# Reading a minibinder's interface with ribosomal protein uL6

A tyrosine sits in a loop of large ribosomal subunit protein uL6, the only aromatic residue in a site rich in lysine and arginine. This site is the target for a ranked series of variants of a 68-residue minibinder.

Target sequence: MSRIAKAPISVPAGVEVTLKGQEITVKGKNGELTRTINNAVEVKVEENVITTLPREGVTDAWAQAGTARALINNMIVGTHEGYEKKLQLVGVGYRAAAKGKTLDLTLGFSHPVHFAVPEGITIETPSQTEVLVKGVDKQLVGQTAANIRAYRKPEPYKGKGVRYSDENVRRKEAKKK

Starting design: DENAPLFYEIIIYLDEDKGVYEAIGYLFNEEGEFLAYLGDQDYKVEDYDSIEEAQEEMFDYLDAMFGQ

Co-folded model of the target and the binder:
């Protein structure tokens, strides 16, 4: 069996969860997130435990319940602890400098790259070759890191590029409809 | 509208502190152009015999969620 377990979600101390209909709000020390849960899923919030249950008679409701559980868990982790992705710049003269709302990158192009930092994201440069992408929204953090990496995808031979620390890349053709 | 092949690329690694294989998904065209970020999935180490097993689960997930 190789699917995500459907265990109840424990809400840690310091995280407040509010449910109004299908709209769930999760508030923690790092911020607040609100999402609307698919109507195929019933969400129950009892004390410090959240469960997602498929509604009867709805096709694929079990899959939707699992997706909702993962989303809610990500909201809790993000607002409580935060999410971050770390990127490394590998290459002679490659440099990064966070300038508040802009990340400036020198990646061997004829001109520097000026990346606009999305709302809800904080970017730090612990060194000239390290970029930390931080936020409460897991999807936004991941998307931001992906956009930065895409400027100079790592080269297989020399390892030059923008990469995750222990990058182990696998590739597969996507199925057609 | 063309039916040119698209490719997933995943980055997958063991996060020992969280006890998961973290898999990061990307979509590329056949020329190697980045098209989209497809999300991260965490796979509990205890649920899989190997990183390769978690890798196949990630590919199955991507086909189910983003397949044509």
């Amino acid at each position: 069996m190789s699917r995500i377990a459907k265990a109840p979600i424990s809400v840690p101390a310091g995280v407040e969860v509010t449910l109004k209909g299908q709209e769930i709000t999760v508030k923690g020390k790092n911020g607040e997130l609100t999402r609307t849960i698919n109507n195929a899923v019933e969400v129950k919030v009892e004390e410090n435990v959240i469960t997602t249950l498929p509604r009867e008679g709805v096709t694929d409701a079990w899959a939707q319940a699992g997706t909702a559980r993962a989303l809610i868990n990500n909201m809790i982790v993000g607002t409580h602890e935060g999410y971050e992705k770390k990127l490394q710049l590998v290459g002679v003269g490659y440099r990064a400098a966070a300038k508040g709302k802009t990340l400036d990158l020198t990646l061997g192009f004829s001109h520097p790259v000026h990346f606009a930092v999305p709302e809800g994201i904080t970017i730090e440069t612990p060194s000239q070759t390290e970029v930390l992408v931080k936020g409460v929204d897991k999807q936004l953090v991941g998307q931001t890191a992906a956009n930065i990496r895409a400027y100079r995808k790592p080269e297989p031979y020399k390892g030059k590029g923008v990469r995750y620390s222990d990058e182990n890349v696998r590739r597969k053709e996507a199925k057609k409809k | 509208d063309e039916n040119a092949p698209l490719f997933y690329e995943i980055i997958i690694y063991l996060d020992e502190d969280k006890g998961v294989y973290e898999a990061i998904g990307y979509l590329f065209n056949e020329e190697g152009e980045f098209l989209a970020y497809l999300g991260d999935q965490d796979y509990k180490v205890e649920d899989y015999d190997s990183i390769e097993e978690a890798q196949e689960e990630m590919f199955d997930y991507l086909d189910a969620m983003f397949g044509q």

All structures and binding outcomes here are computed, not measured.

That tyrosine, target Y164, lies against binder I11, I24 and Y26. The binder's first strand pairs with the target strand running from N168 to E173, while its other strands and its helix add side-chain contacts. Each mutant makes one change to the working design, the best so far, and is compared with it.

## Y48→Q

What happens when a tyrosine in a binder loop becomes glutamine? Predicted binding is weaker. Y48 has no consistent contact with the target, and the mutant cannot be placed reliably, so contacts do not explain the loss. The tyrosine may support the binder's own fold, and it stays.

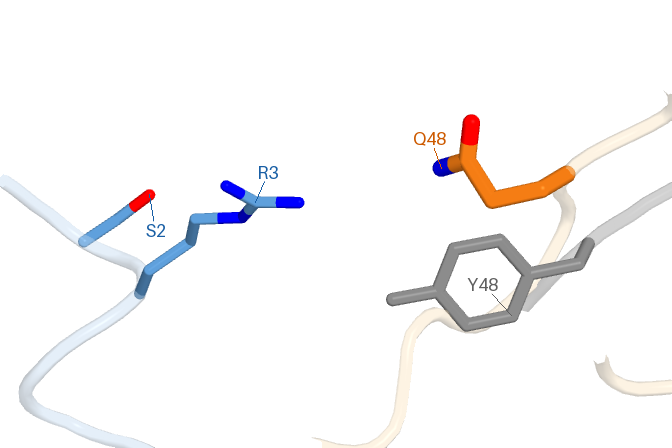
Y48→Q is shown with the old side chain in gray, the new one in orange, and target S2 and R3 in blue. Dashes in these pictures mark polar contacts in a single prediction; the discussion ignores those that don't recur across predictions.

## Q68→Y

How does a tyrosine fare as the binder's last residue? The mutant ranks about the same. Q68 makes backbone hydrogen bonds with target K175 and K177, whereas Y68 rests against target K176, and binder N3 loses its hydrogen bond to that lysine. These terminal contacts appear exchangeable. The working design keeps Q68.

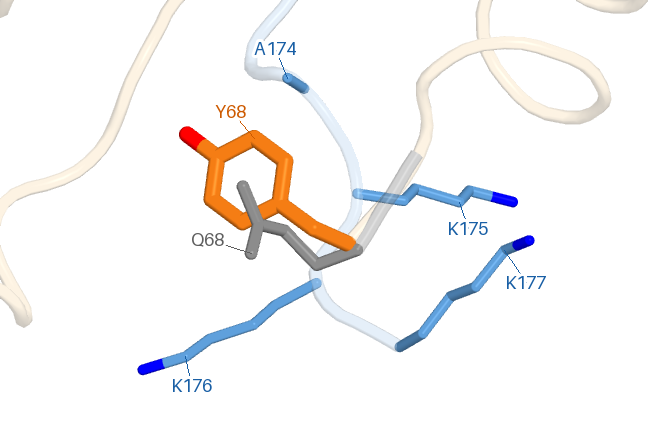
Q68→Y is shown with target A174 through K177, the old binder laid onto the new pose.

## I12→A

What follows from shortening an isoleucine in the first strand to alanine? The change is predicted to improve binding. Both residues make a backbone hydrogen bond with target N168, but their neighbors rearrange. Binder Y13 now lies against target Y164, and binder Q55 trades its hydrogen bond to target R170 for bonds to N168, including its backbone. A smaller side chain plausibly lets the chains settle together. A12 enters the working design.

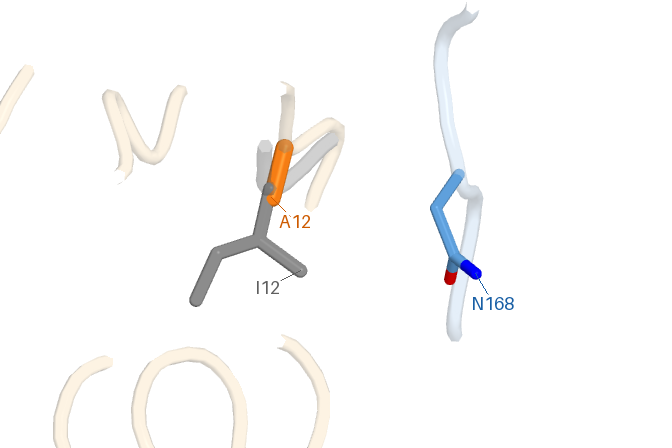
I12→A is shown beside target N168.

## A4→Y

And if an alanine in the binder's opening loop grows into tyrosine? Predicted binding is essentially unchanged. A4 only grazes target K176. Y4 makes a backbone hydrogen bond to it, but binder N3 loses its own, so the two effects may cancel. A4 is retained.

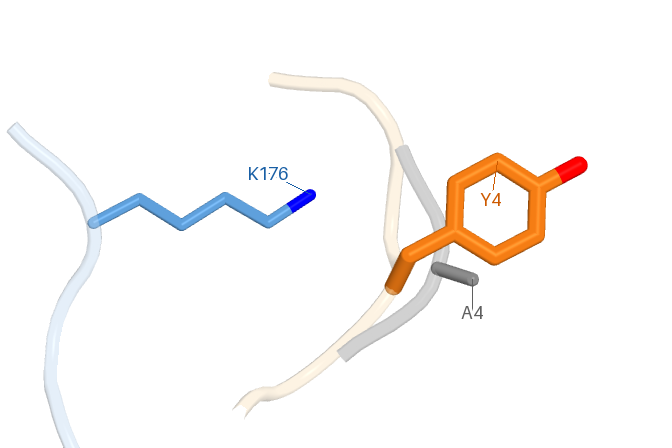
A4→Y is shown with target K176.

## L6→K

Does it matter whether loop position 6 holds leucine or lysine? The two rank about equally. Either makes the same backbone hydrogen bond with target A174, which suggests that the main chain does the work here. The working design keeps L6.

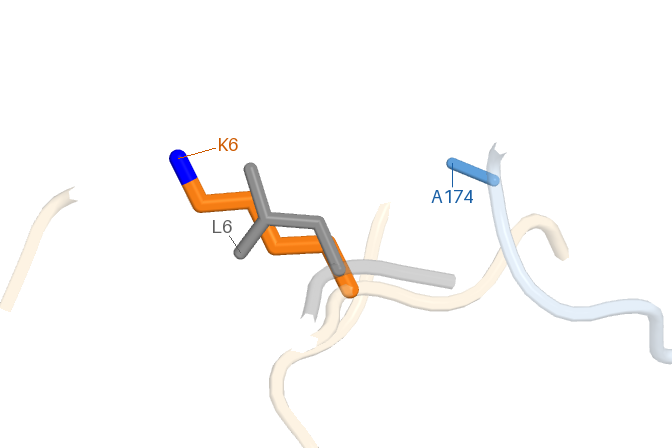
L6→K is shown beside target A174.

## D42→Y

What does tyrosine do in place of an aspartate on the third strand? There is no clear predicted gain or loss. Although D42 forms a salt bridge with target K138 in the starting design, it has no steady partner in the working design, and Y42 merely brushes target Y83. Neither seems to contribute much, and D42 remains.

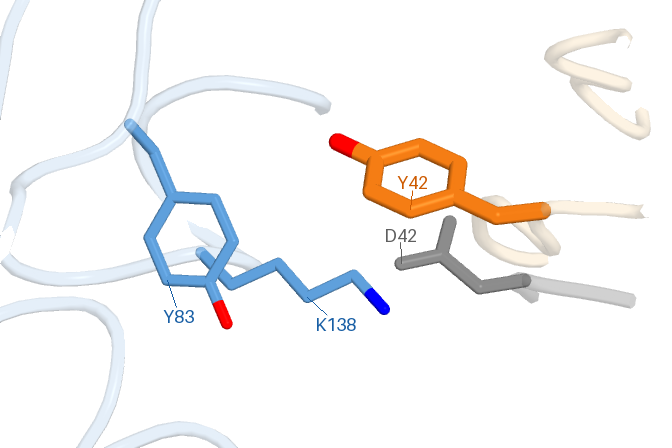
D42→Y is shown with target Y83 and K138.

## Q55→M

How does methionine compare with glutamine on the binder's helix? Predicted binding holds about level. Q55 hydrogen-bonds to target N168 and leans on R170. M55 gives up those bonds but lies along target N168, V169 and R170. Meanwhile, target R171 gains a salt bridge with binder E9 and loses contact with binder F7. A flexible chain of similar size can apparently trade polar contacts for packing. Q55 stays.

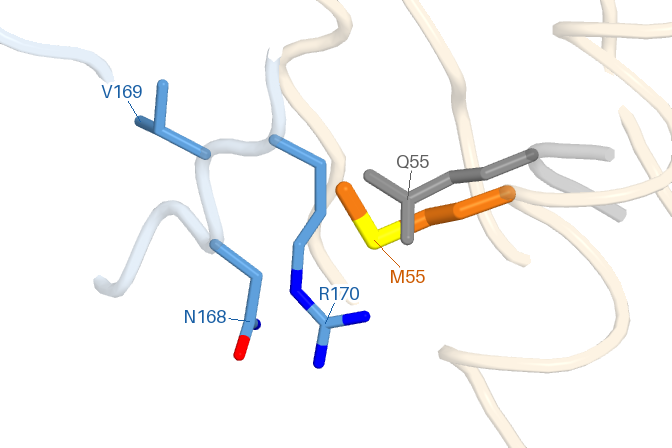
Q55→M is shown with target N168, V169 and R170.

## I11→S

What if the first strand's I11 becomes serine? Predicted binding is far stronger. The isoleucine touches target R149, Y164, E167 and V169, while the serine simply hydrogen-bonds to E167. A branched hydrocarbon probably fits poorly beside the charged R149 and E167, where a small hydroxyl can relieve crowding and offer a polar partner. Touching more residues need not mean fitting better. S11 joins A12 in the working design.

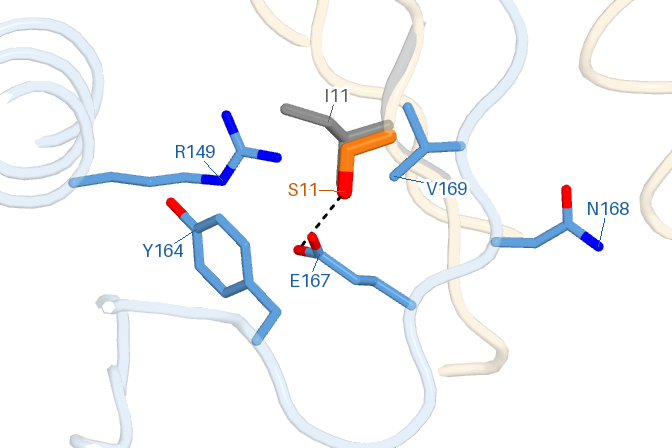
I11→S is shown among target R149, Y164, E167, N168 and V169.

## F7→E

What comes of exchanging phenylalanine for glutamate early in the same strand? The mutant ranks lower. F7 lies against target R171 and E173, and E7 replaces that packing with a salt bridge to R171. Binder E9 also switches partners, leaving target K153 for R149 and R171. The new charge pairs apparently fail to repay the loss of a ring covering the hydrocarbon portions of long side chains. F7 is kept.

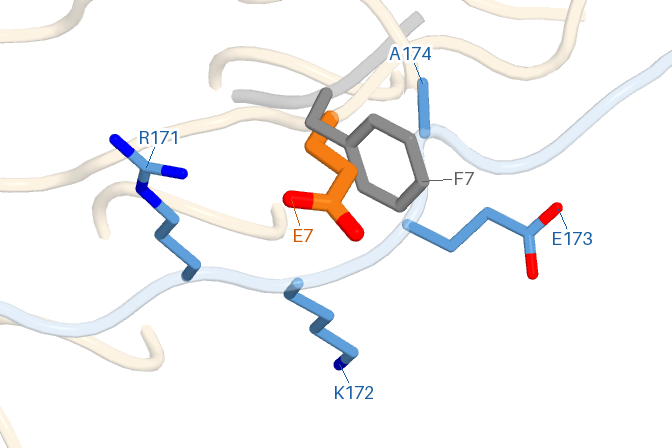
F7→E is shown with target R171 through A174.

## A12→H

Where does histidine rank against alanine at position 12? It brings a predicted loss. The backbone bond to target N168 survives, but binder Q55 lets go of the N168 backbone and again hydrogen-bonds to target R170, as it does with I12. Since both larger residues rank below alanine, size is the likely issue. A12 stays.

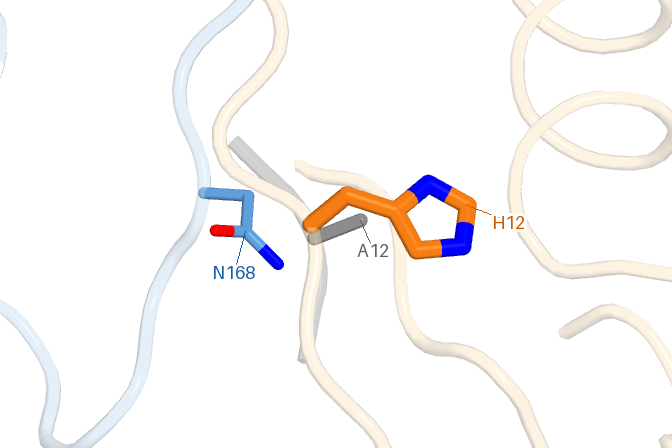
A12→H is shown beside target N168.

## S11→Y

How does tyrosine, another hydroxyl-bearing residue, fare at position 11? Predicted binding is sharply reduced. S11 hydrogen-bonds to target E167, but the mutant has no dependable placement from which to read contacts. Taken with the isoleucine result, this suggests that the site has little room for bulk, with or without a hydroxyl. S11 remains.

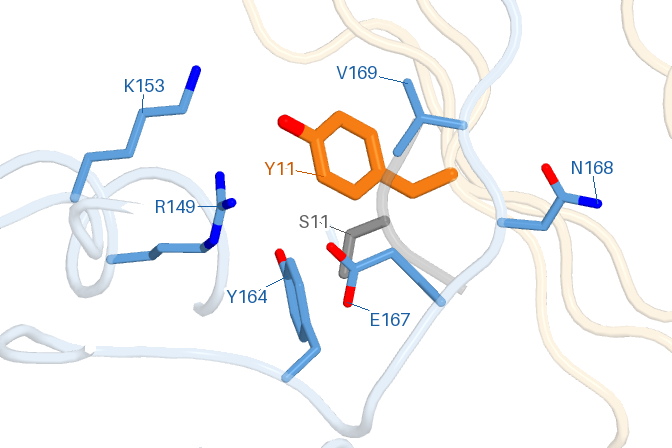
S11→Y is shown with target R149, K153, Y164 and E167 through V169.

## I10→F

What does an aromatic ring do at neighboring position 10? It is predicted to impair binding. Isoleucine and phenylalanine both make the backbone hydrogen bond with target R170, so the contacts leave the difference unexplained. The ring may fit less comfortably beside the paired strands. The working design retains I10.

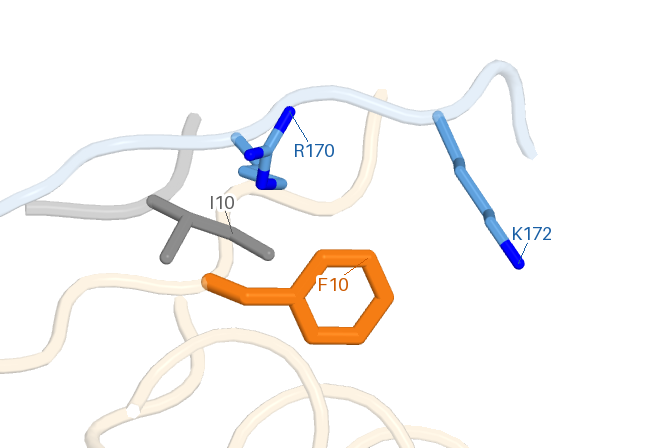
I10→F is shown with target R170 and K172.

## Q55→F

Back on the helix, what if Q55 becomes phenylalanine? The predicted loss is large. F55 presses against target N168 and R170 without glutamine's hydrogen bond to the N168 backbone. Salt bridges also disappear between binder E9 and target K153, and between binder E56 and target R170. Methionine gives up the same hydrogen bond at no evident cost in an earlier working design, so the rigid, bulky ring is the likelier cause. Q55 is kept.

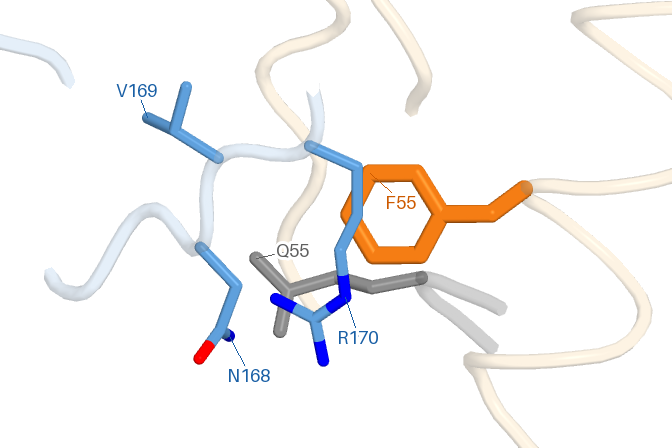
Q55→F is shown with target N168, V169 and R170.

## F28→D

What happens when a phenylalanine on the second strand becomes aspartate? Predicted binding is improved. F28 rests against target K153, whereas D28 forms salt bridges with both K153 and R171. In addition, binder F7 reaches target K172, binder E9 pairs with target R149, and binder N29 makes a backbone hydrogen bond to target R171. A carboxylate seems well suited to this basic patch, and here, unlike at position 7, the acid arrives with the F7 packing intact. D28 is carried forward.

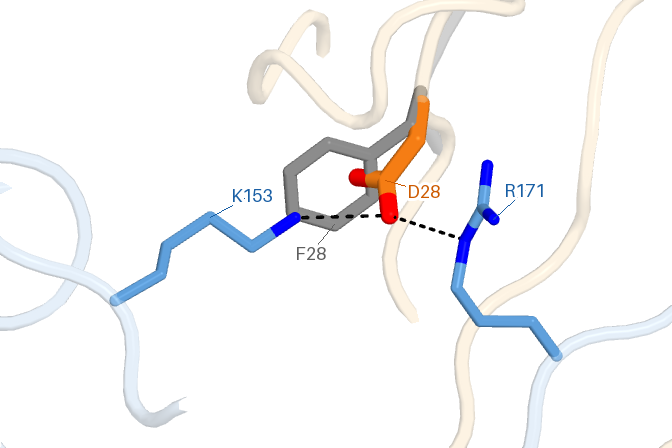
F28→D is shown with target K153 and R171.

## E30→W

How does tryptophan compare with glutamate in the loop just beyond? The mutant ranks far lower. E30 makes only glancing contact with target R171, and the mutant's position on the target is uncertain, so contacts cannot settle why. Lost negative charge near a basic surface, added bulk or an altered loop could each contribute. E30 stays.

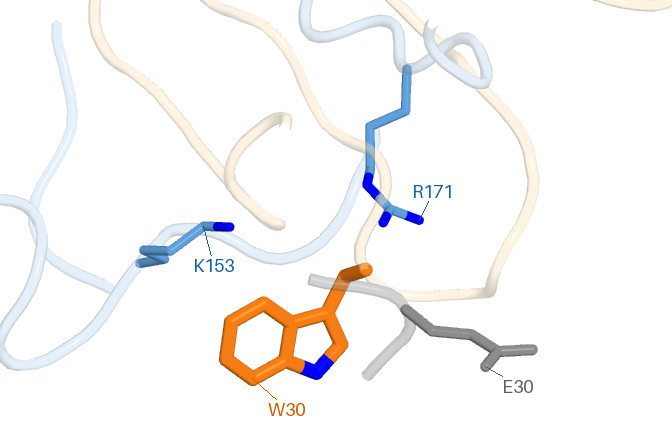
E30→W is shown with target K153 and R171, the mutant laid onto the earlier design's pose.

## I11→S + I12→A + F28→D

The highest-ranked design carries I11→S + I12→A + F28→D. Its predicted binding is far stronger than that of the starting design, and its interface is modelled with confidence.

Final design: DENAPLFYEISAYLDEDKGVYEAIGYLDNEEGEFLAYLGDQDYKVEDYDSIEEAQEEMFDYLDAMFGQ

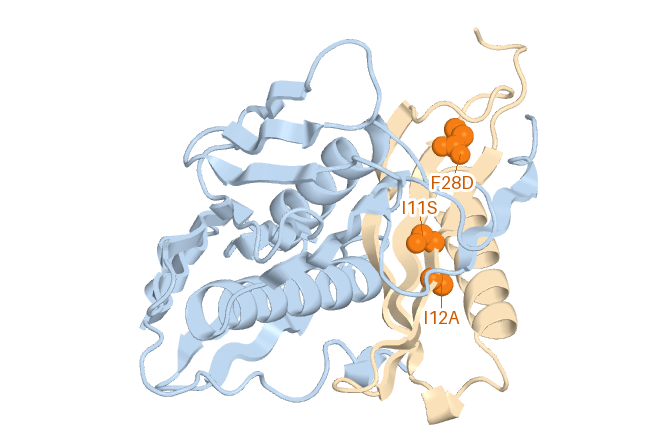
The final complex is shown with the target in pale blue, the binder in pale orange, and the side chains that differ from the start as orange spheres.

## What this target wants from a binder

The predictions favor a binder that pairs with the target's strand, through backbone bonds from binder L6, Y8, I10 and A12 to target A174, K172, R170 and N168, respectively. Along that edge they prefer a small residue at position 12, a small hydrogen-bonding one at 11 facing target E167, isoleucine over phenylalanine at 10, and a ring over an acid at 7.

They also favor well-placed negative charge. Binder D28 pairs with target K153 and R171, and binder E9 with target R149 and K153. Binder E22 and D40 meet target K85, and binder E56 meets target R170. Packing comes from binder Y13 and I24 on target Y164, binder Y26, F34 and Y37 on the target helix around A146, and binder F59 on the target strand. Of these positions only 28 is varied, so the other roles rest on the modelled structure alone.

At helix position 55, the predictions favor a flexible glutamine or methionine. They disfavor bulky rings at positions 10, 11, 12, 30 and 55, as well as glutamine in place of Y48, while the changes tried at 4, 6, 42 and 68 make little predicted difference.